Q: The target is an LPS-assembly lipoprotein from Rhizobiaceae: MSLFDNTTIFRRQFFAAGGLCLLLLSGGCQVKPLYATDSQTDAALKSIEFSEATTRIELEVRNQLIFLTSGGAGEPANPEYDVELTIATRNIGVLLETSTDTPRAGRMVLKADFTLKKRSTGEVLKTGRRSSVALVDFSEQEFAKIRATRDAENRAARELAELIRADLASWLGR

The starting design is a 76-residue minibinder: SIERIIRKTIRYLQLMAQIERERREEREEHRQNRQQGLVREDEEADFQRIMRSIEEFRRRYRQLFLEFLREYLAAQ

Co-folded model of the target and the binder:
Amino acid sequence: MSLFDNTTIFRRQFFAAGGLCLLLLSGGCQVKPLYATDSQTDAALKSIEFSEATTRIELEVRNQLIFLTSGGAGEPANPEYDVELTIATRNIGVLLETSTDTPRAGRMVLKADFTLKKRSTGEVLKTGRRSSVALVDFSEQEFAKIRATRDAENRAARELAELIRADLASWLGR
Amino acid sequence: SIERIIRKTIRYLQLMAQIERERREEREEHRQNRQQGLVREDEEADFQRIMRSIEEFRRRYRQLFLEFLREYLAAQ
């Protein structure tokens, strides 16, 4: 029995059959139905009303959360849950351009505190805290500095909303 | 020109001190949250992300200042 001939041909057939079986087992044992958000979790997320925003940053986070939880359908008419949301902005660092003393870089940290409540009872189900950060590179032109700051705020708000949505989905999806 | 170097160096040191104050404030807030005994793994990750952002600012400030020094020395 030639080791190379039998081993090579035998291993290729076993690897091919074994690979096919593993693919079938992986496909059949795929936990996508168990891991995927079920229709109850999706319905719960769509049933959240977020608190009124008091700042531009809170409004941006709130709008992103509505989009992420509603799938673009907008706010619920008859919500089952309330989320109280407070956003604090912390520490905007500014680097001055060495030749003209104009800003070149900034940092923005957003910190969220949020509380999930059952609307019918007012019961607090969960509380959470998340943070996001965005780096701002300023242009030497004043108009570009305003736009760069807005873009950084939007990026940080979007990231923060995604983190909050993930927490809400986890809490509601058990 | 020597006055400009001195002025830019002082400004650089002031900015680095500001960054250090921001780092200390962030660390102290996180320490206080830990003393409450309930800091989730997600909150630790958030804190580490903020600390990395602060370190990136330090690198950018240092690079800009070193570029200024290189240009100044090349013009001498």

Where do they meet?

A: The binder's two helices lie across the target's strands and an adjoining loop. The target offers nonpolar side chains such as V109 and L135, basic ones such as R90, K111, R129 and R130, and acidic D101 in the loop. Here, residues numbered 90 or above are always the target's, and lower ones the binder's. All structures are computed, and every effect on binding comes from a calculated interface score rather than a measurement.

Q: What does K8L, in helix 1, do?

A: It is predicted to be advantageous, and this candidate becomes the incumbent, the design on which further mutations are made. K8 forms a salt bridge with target D101 and a hydrogen bond to the T98 backbone, whereas leucine rests against T102. Binder R4 takes over the pairing with D101, which may make the lysine dispensable.

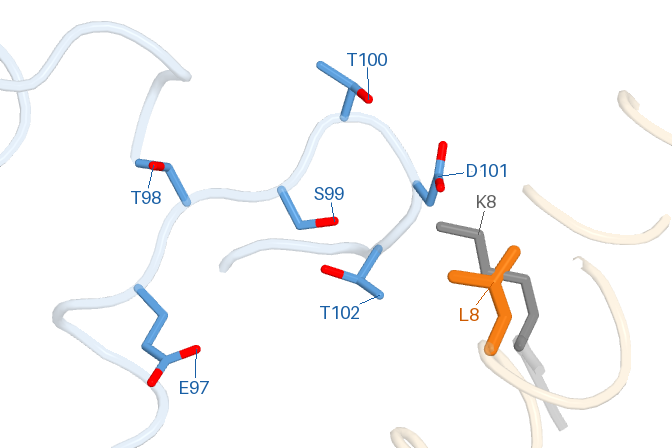
K8L beside target T98, D101 and T102, with the old side chain gray, the new one orange and target residues blue. Here and below, any dashes link polar atoms that lie close in one sampled model; only those that persist from model to model count as bonds in the text.

Q: And L64R/F68K, in helix 2?

A: The pair gives a better predicted binder and is carried forward. L64 and F68 lie against target P103 and D101, respectively. R64 only grazes P103 and F138, while K68 forms a salt bridge with E140. That charge pair plausibly helps, though the mutations arrive together and neither can take sole credit.

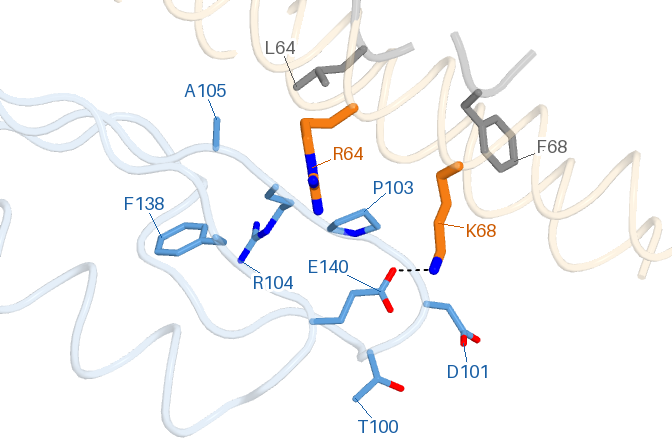
L64R/F68K with target D101, P103, F138 and E140.

Q: What about K68N?

A: It is inferior by the score, so K68 stays. The shorter, uncharged asparagine loses the bridge to target E140 and finds no lasting partner, suggesting that lysine's reach and charge matter here.

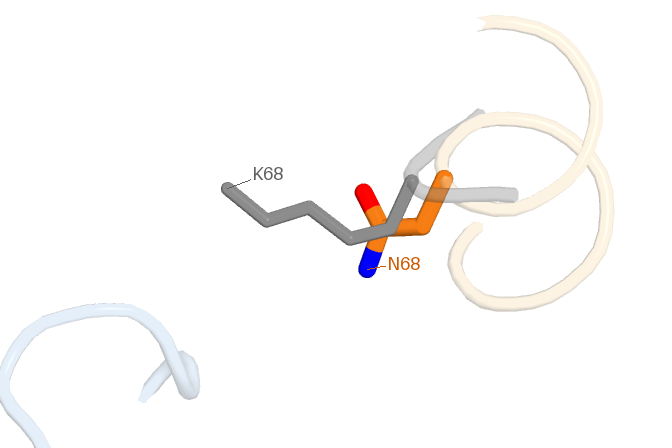
K68N, with the old binder superimposed on the new pose.

Q: How does I54L, in helix 2, fare?

A: It is predicted to stabilize the complex and is kept. Both isomers press against target R107. Elsewhere, binder D42 loses its salt bridge with R130, while binder R49 is no longer near that same positive charge. Leucine's branching may fit better, but the contacts offer no clear explanation.

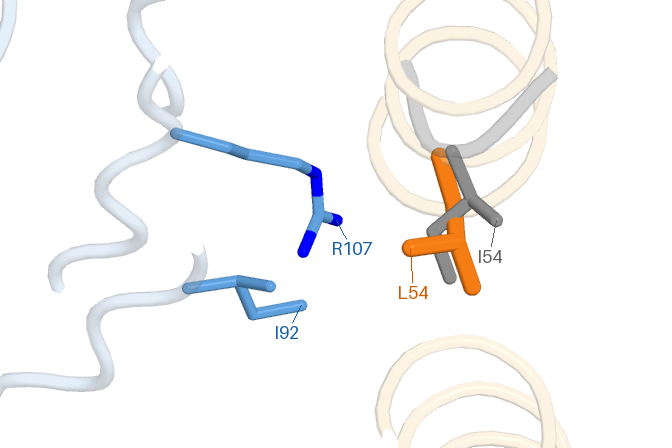
I54L with target I92 and R107.

Q: What happens with D46Q, earlier in that helix?

A: The mutation is predicted to be damaging and is dropped. D46 pairs with target R130 and hydrogen-bonds to the S131 backbone. Glutamine merely brushes these residues, R129 and L163. A carboxylate seems well suited to satisfying the arginine and the backbone together.

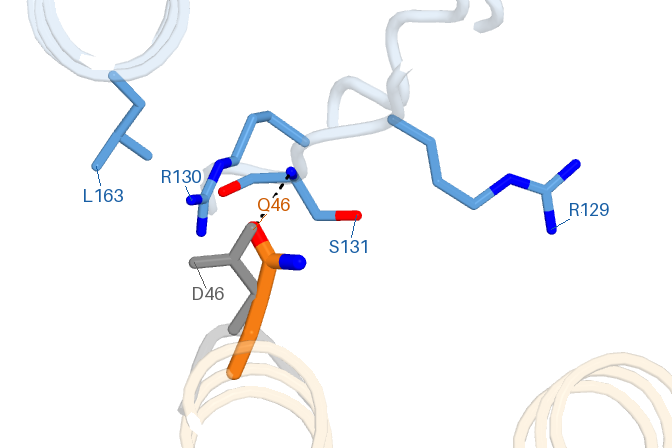
D46Q among target R129, R130, S131 and L163.

Q: And N33R, in helix 1?

A: It is predicted to be neutral, and the incumbent stands. Either side chain lies against target R129. Arginine brings like charges together, but new salt bridges, from binder E25 to R90 and E29 to R129, may offset that cost.

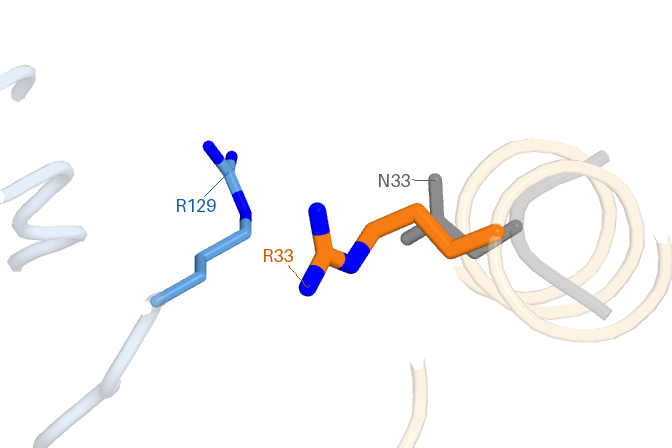
N33R next to target R129.

Q: What does D46H do?

A: It makes a poorer predicted binder, so aspartate remains. Histidine keeps the hydrogen bond to the target's S131 backbone and leans on L163, but lacks the bridge to R130. Both replacements at 46 remove the negative charge, which points to its importance, although both also cost binder E43 its bridge to R129 and I50 its contact with V109.

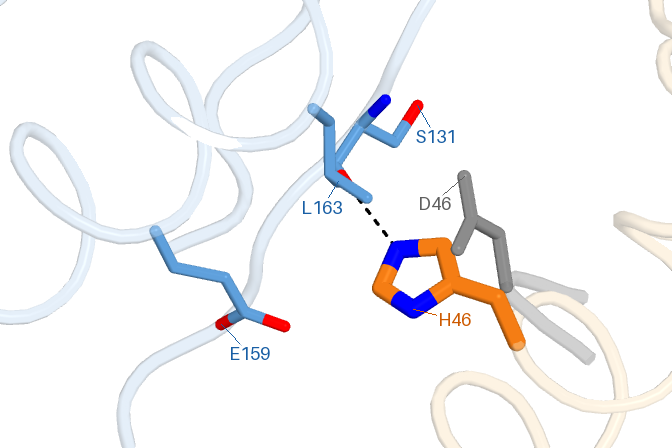
D46H near target S131, E159 and L163, with the old binder overlaid on the new pose.

Q: How about F65W, in helix 2?

A: It is predicted to be tolerated, with no real gain, so F65 is retained. Phenylalanine sits against target P103, while the bulkier tryptophan only skims it. This particular contact may contribute little.

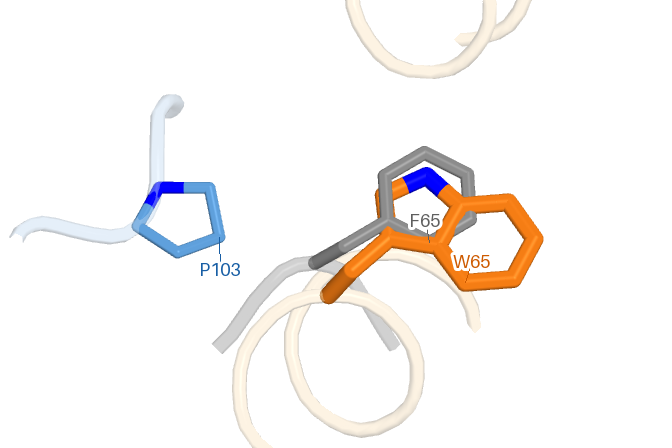
F65W beside target P103.

Q: And Y72N, near the binder's C-terminus?

A: The candidate is level with the incumbent by the score and is not adopted. Tyrosine touches target D101 and hydrogen-bonds to it, whereas asparagine makes no consistent contact. Even a well-formed hydrogen bond can apparently be expendable.

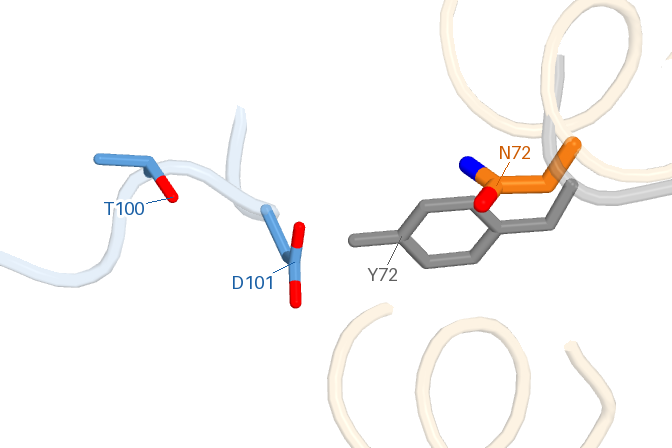
Y72N with target T100 and D101.

Q: What comes of I50Q, in helix 2?

A: It is predicted to be deleterious, and I50 stays. Isoleucine nestles against target V109 and S131. Glutamine preserves a backbone hydrogen bond with R107 and adds a hydrogen bond to S131, but gives up V109, and binder E43 loses its bridge to R129. The new polar bond probably does not repay the lost nonpolar packing.

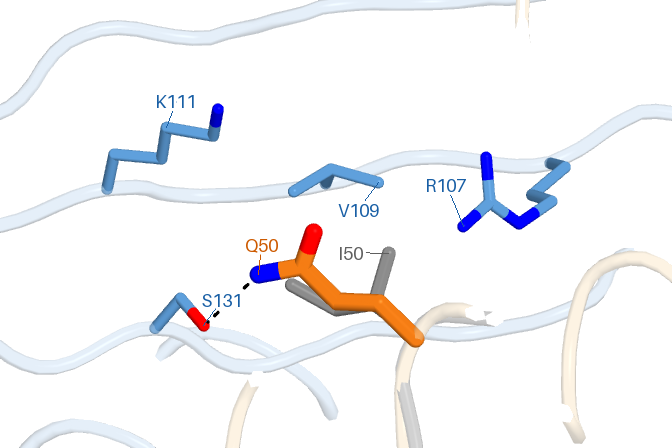
I50Q with target R107, V109 and S131.

Q: And F57L, two turns farther along?

A: This candidate is superior by the score and becomes the incumbent. Leucine occupies the same target patch as phenylalanine, formed by I92, A105, G106, R107 and L135. Binder L15, S53 and R60 gain contacts with P103, R107 and A105, respectively, while L8 and I50 lose some. The smaller hydrophobic side chain may let the helices settle more comfortably.

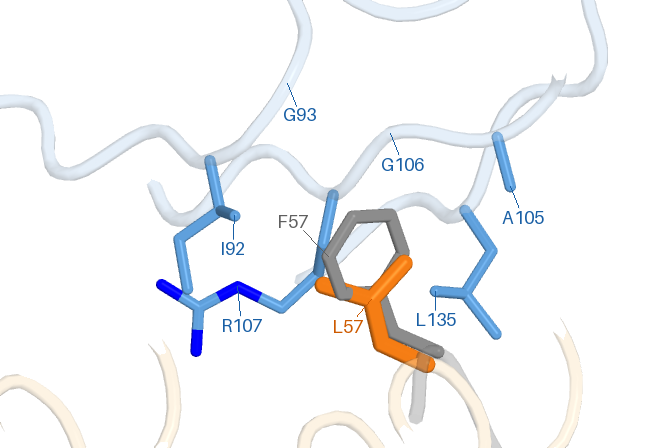
F57L amid target I92, A105, G106, R107 and L135.

Q: What about Y61H/Y72R, both in helix 2?

A: Together they are predicted to destabilize the complex, so both tyrosines stay. H61 keeps tyrosine's contact and backbone hydrogen bond with target A105 but loses I92 and P103. R72 scarcely reaches D101, to which Y72 hydrogen-bonds. Since Y72N is tolerated, the smaller ring at 61 is the likelier cause, but no candidate isolates it.

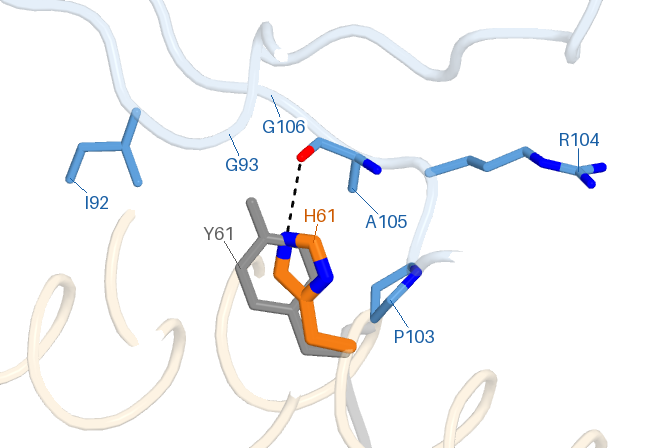
Y61H with target I92, P103 and A105.

Q: How does E29Q, in helix 1, turn out?

A: It is predicted to be beneficial and is carried forward. E29 forms salt bridges with target R90 and K111, yet glutamine has no persistent partner, so the local contacts do not explain the result. Elsewhere, binder R4 gains packing against D101, and D42 against R130. Removing a charge from a glutamate-rich stretch might also ease repulsion within the binder.

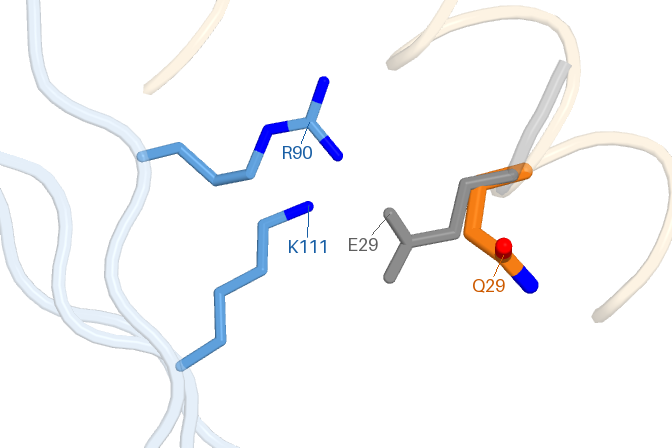
E29Q with target R90 and K111.

Q: And L15H, in the same helix?

A: The result is a poorer predicted binder, leaving the incumbent in place. Leucine rests on target P103, while histidine makes no stable contact, and binder R4 and R7 lose interactions with D101. Nonpolar packing against the proline may help hold this helix beside the loop.

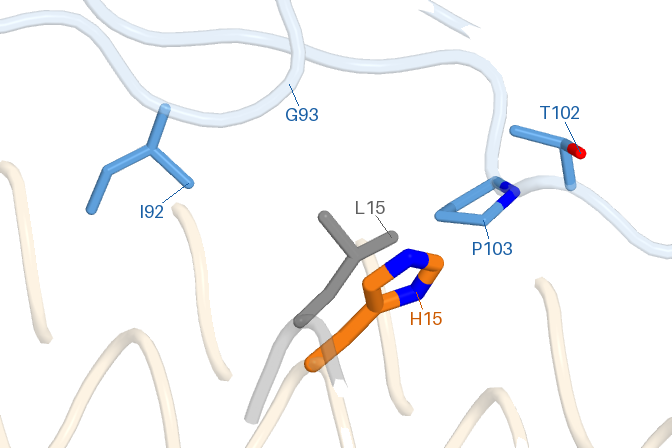
L15H near target I92, T102 and P103.

Q: What does E43Q/L57Q, in helix 2, do?

A: It is predicted to be severely damaging and is discarded. In the incumbent, E43 forms a salt bridge with target R129, and L57 fills the patch around I92 and L135. The candidate cannot be placed reliably on the target, so its contacts are unknown. A polar amide in that largely nonpolar patch is a plausible cause, but its effect cannot be separated from the lost charge at 43.

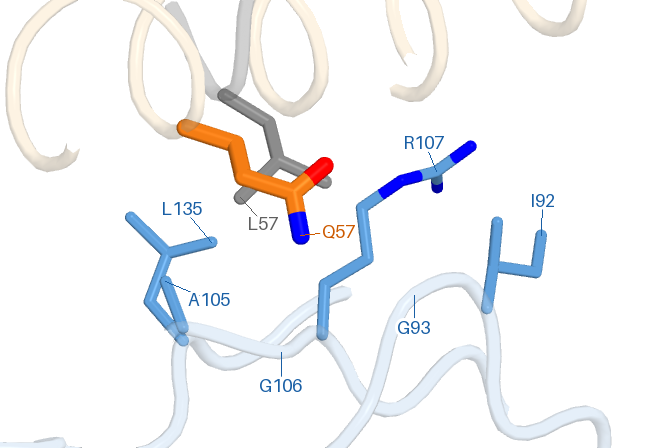
L57Q with target I92, A105, R107 and L135.

Q: Which design is best overall?

A: The one carrying K8L/E29Q/I54L/F57L/L64R/F68K, a far better predicted binder than the start, with a confidently modelled interface: SIERIIRLTIRYLQLMAQIERERREEREQHRQNRQQGLVREDEEADFQRIMRSLEELRRRYRQRFLEKLREYLAAQ

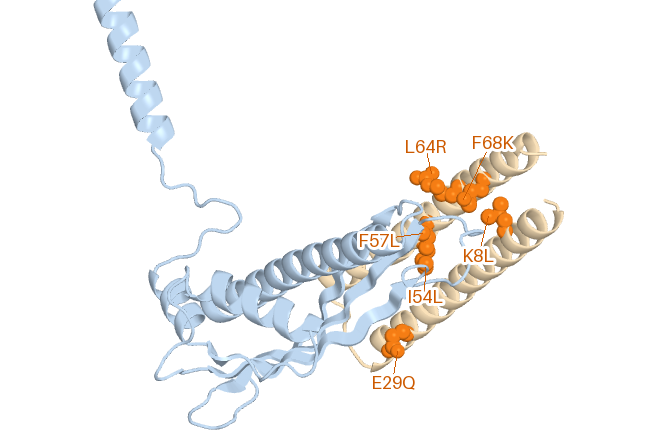
The whole final complex, with the target pale blue, the binder pale orange and side chains that differ from the start as orange spheres.

Q: So what does this target want from a binder?

A: The predictions favor a hydrophobic center with matched charges around it. On the binder, that means leucine at 57 for the patch between target I92 and L135, leucine at 54 along R107, isoleucine at 50 against V109, and probably tyrosine at 61. Leucines at 8 and 15 suit the target's loop at T102 and P103. Around that center, the best-supported charges are aspartate at 46, facing R130 and the S131 backbone, and lysine at 68, facing E140.

They disfavor polar replacements at 15 and 50, probably at 57 too, and loss of the charge at 46 or 68. Positions 33, 65 and 72 each tolerate the single mutation tried. Not every salt bridge is worth keeping: the favored residues at 8 and 29 are both uncharged.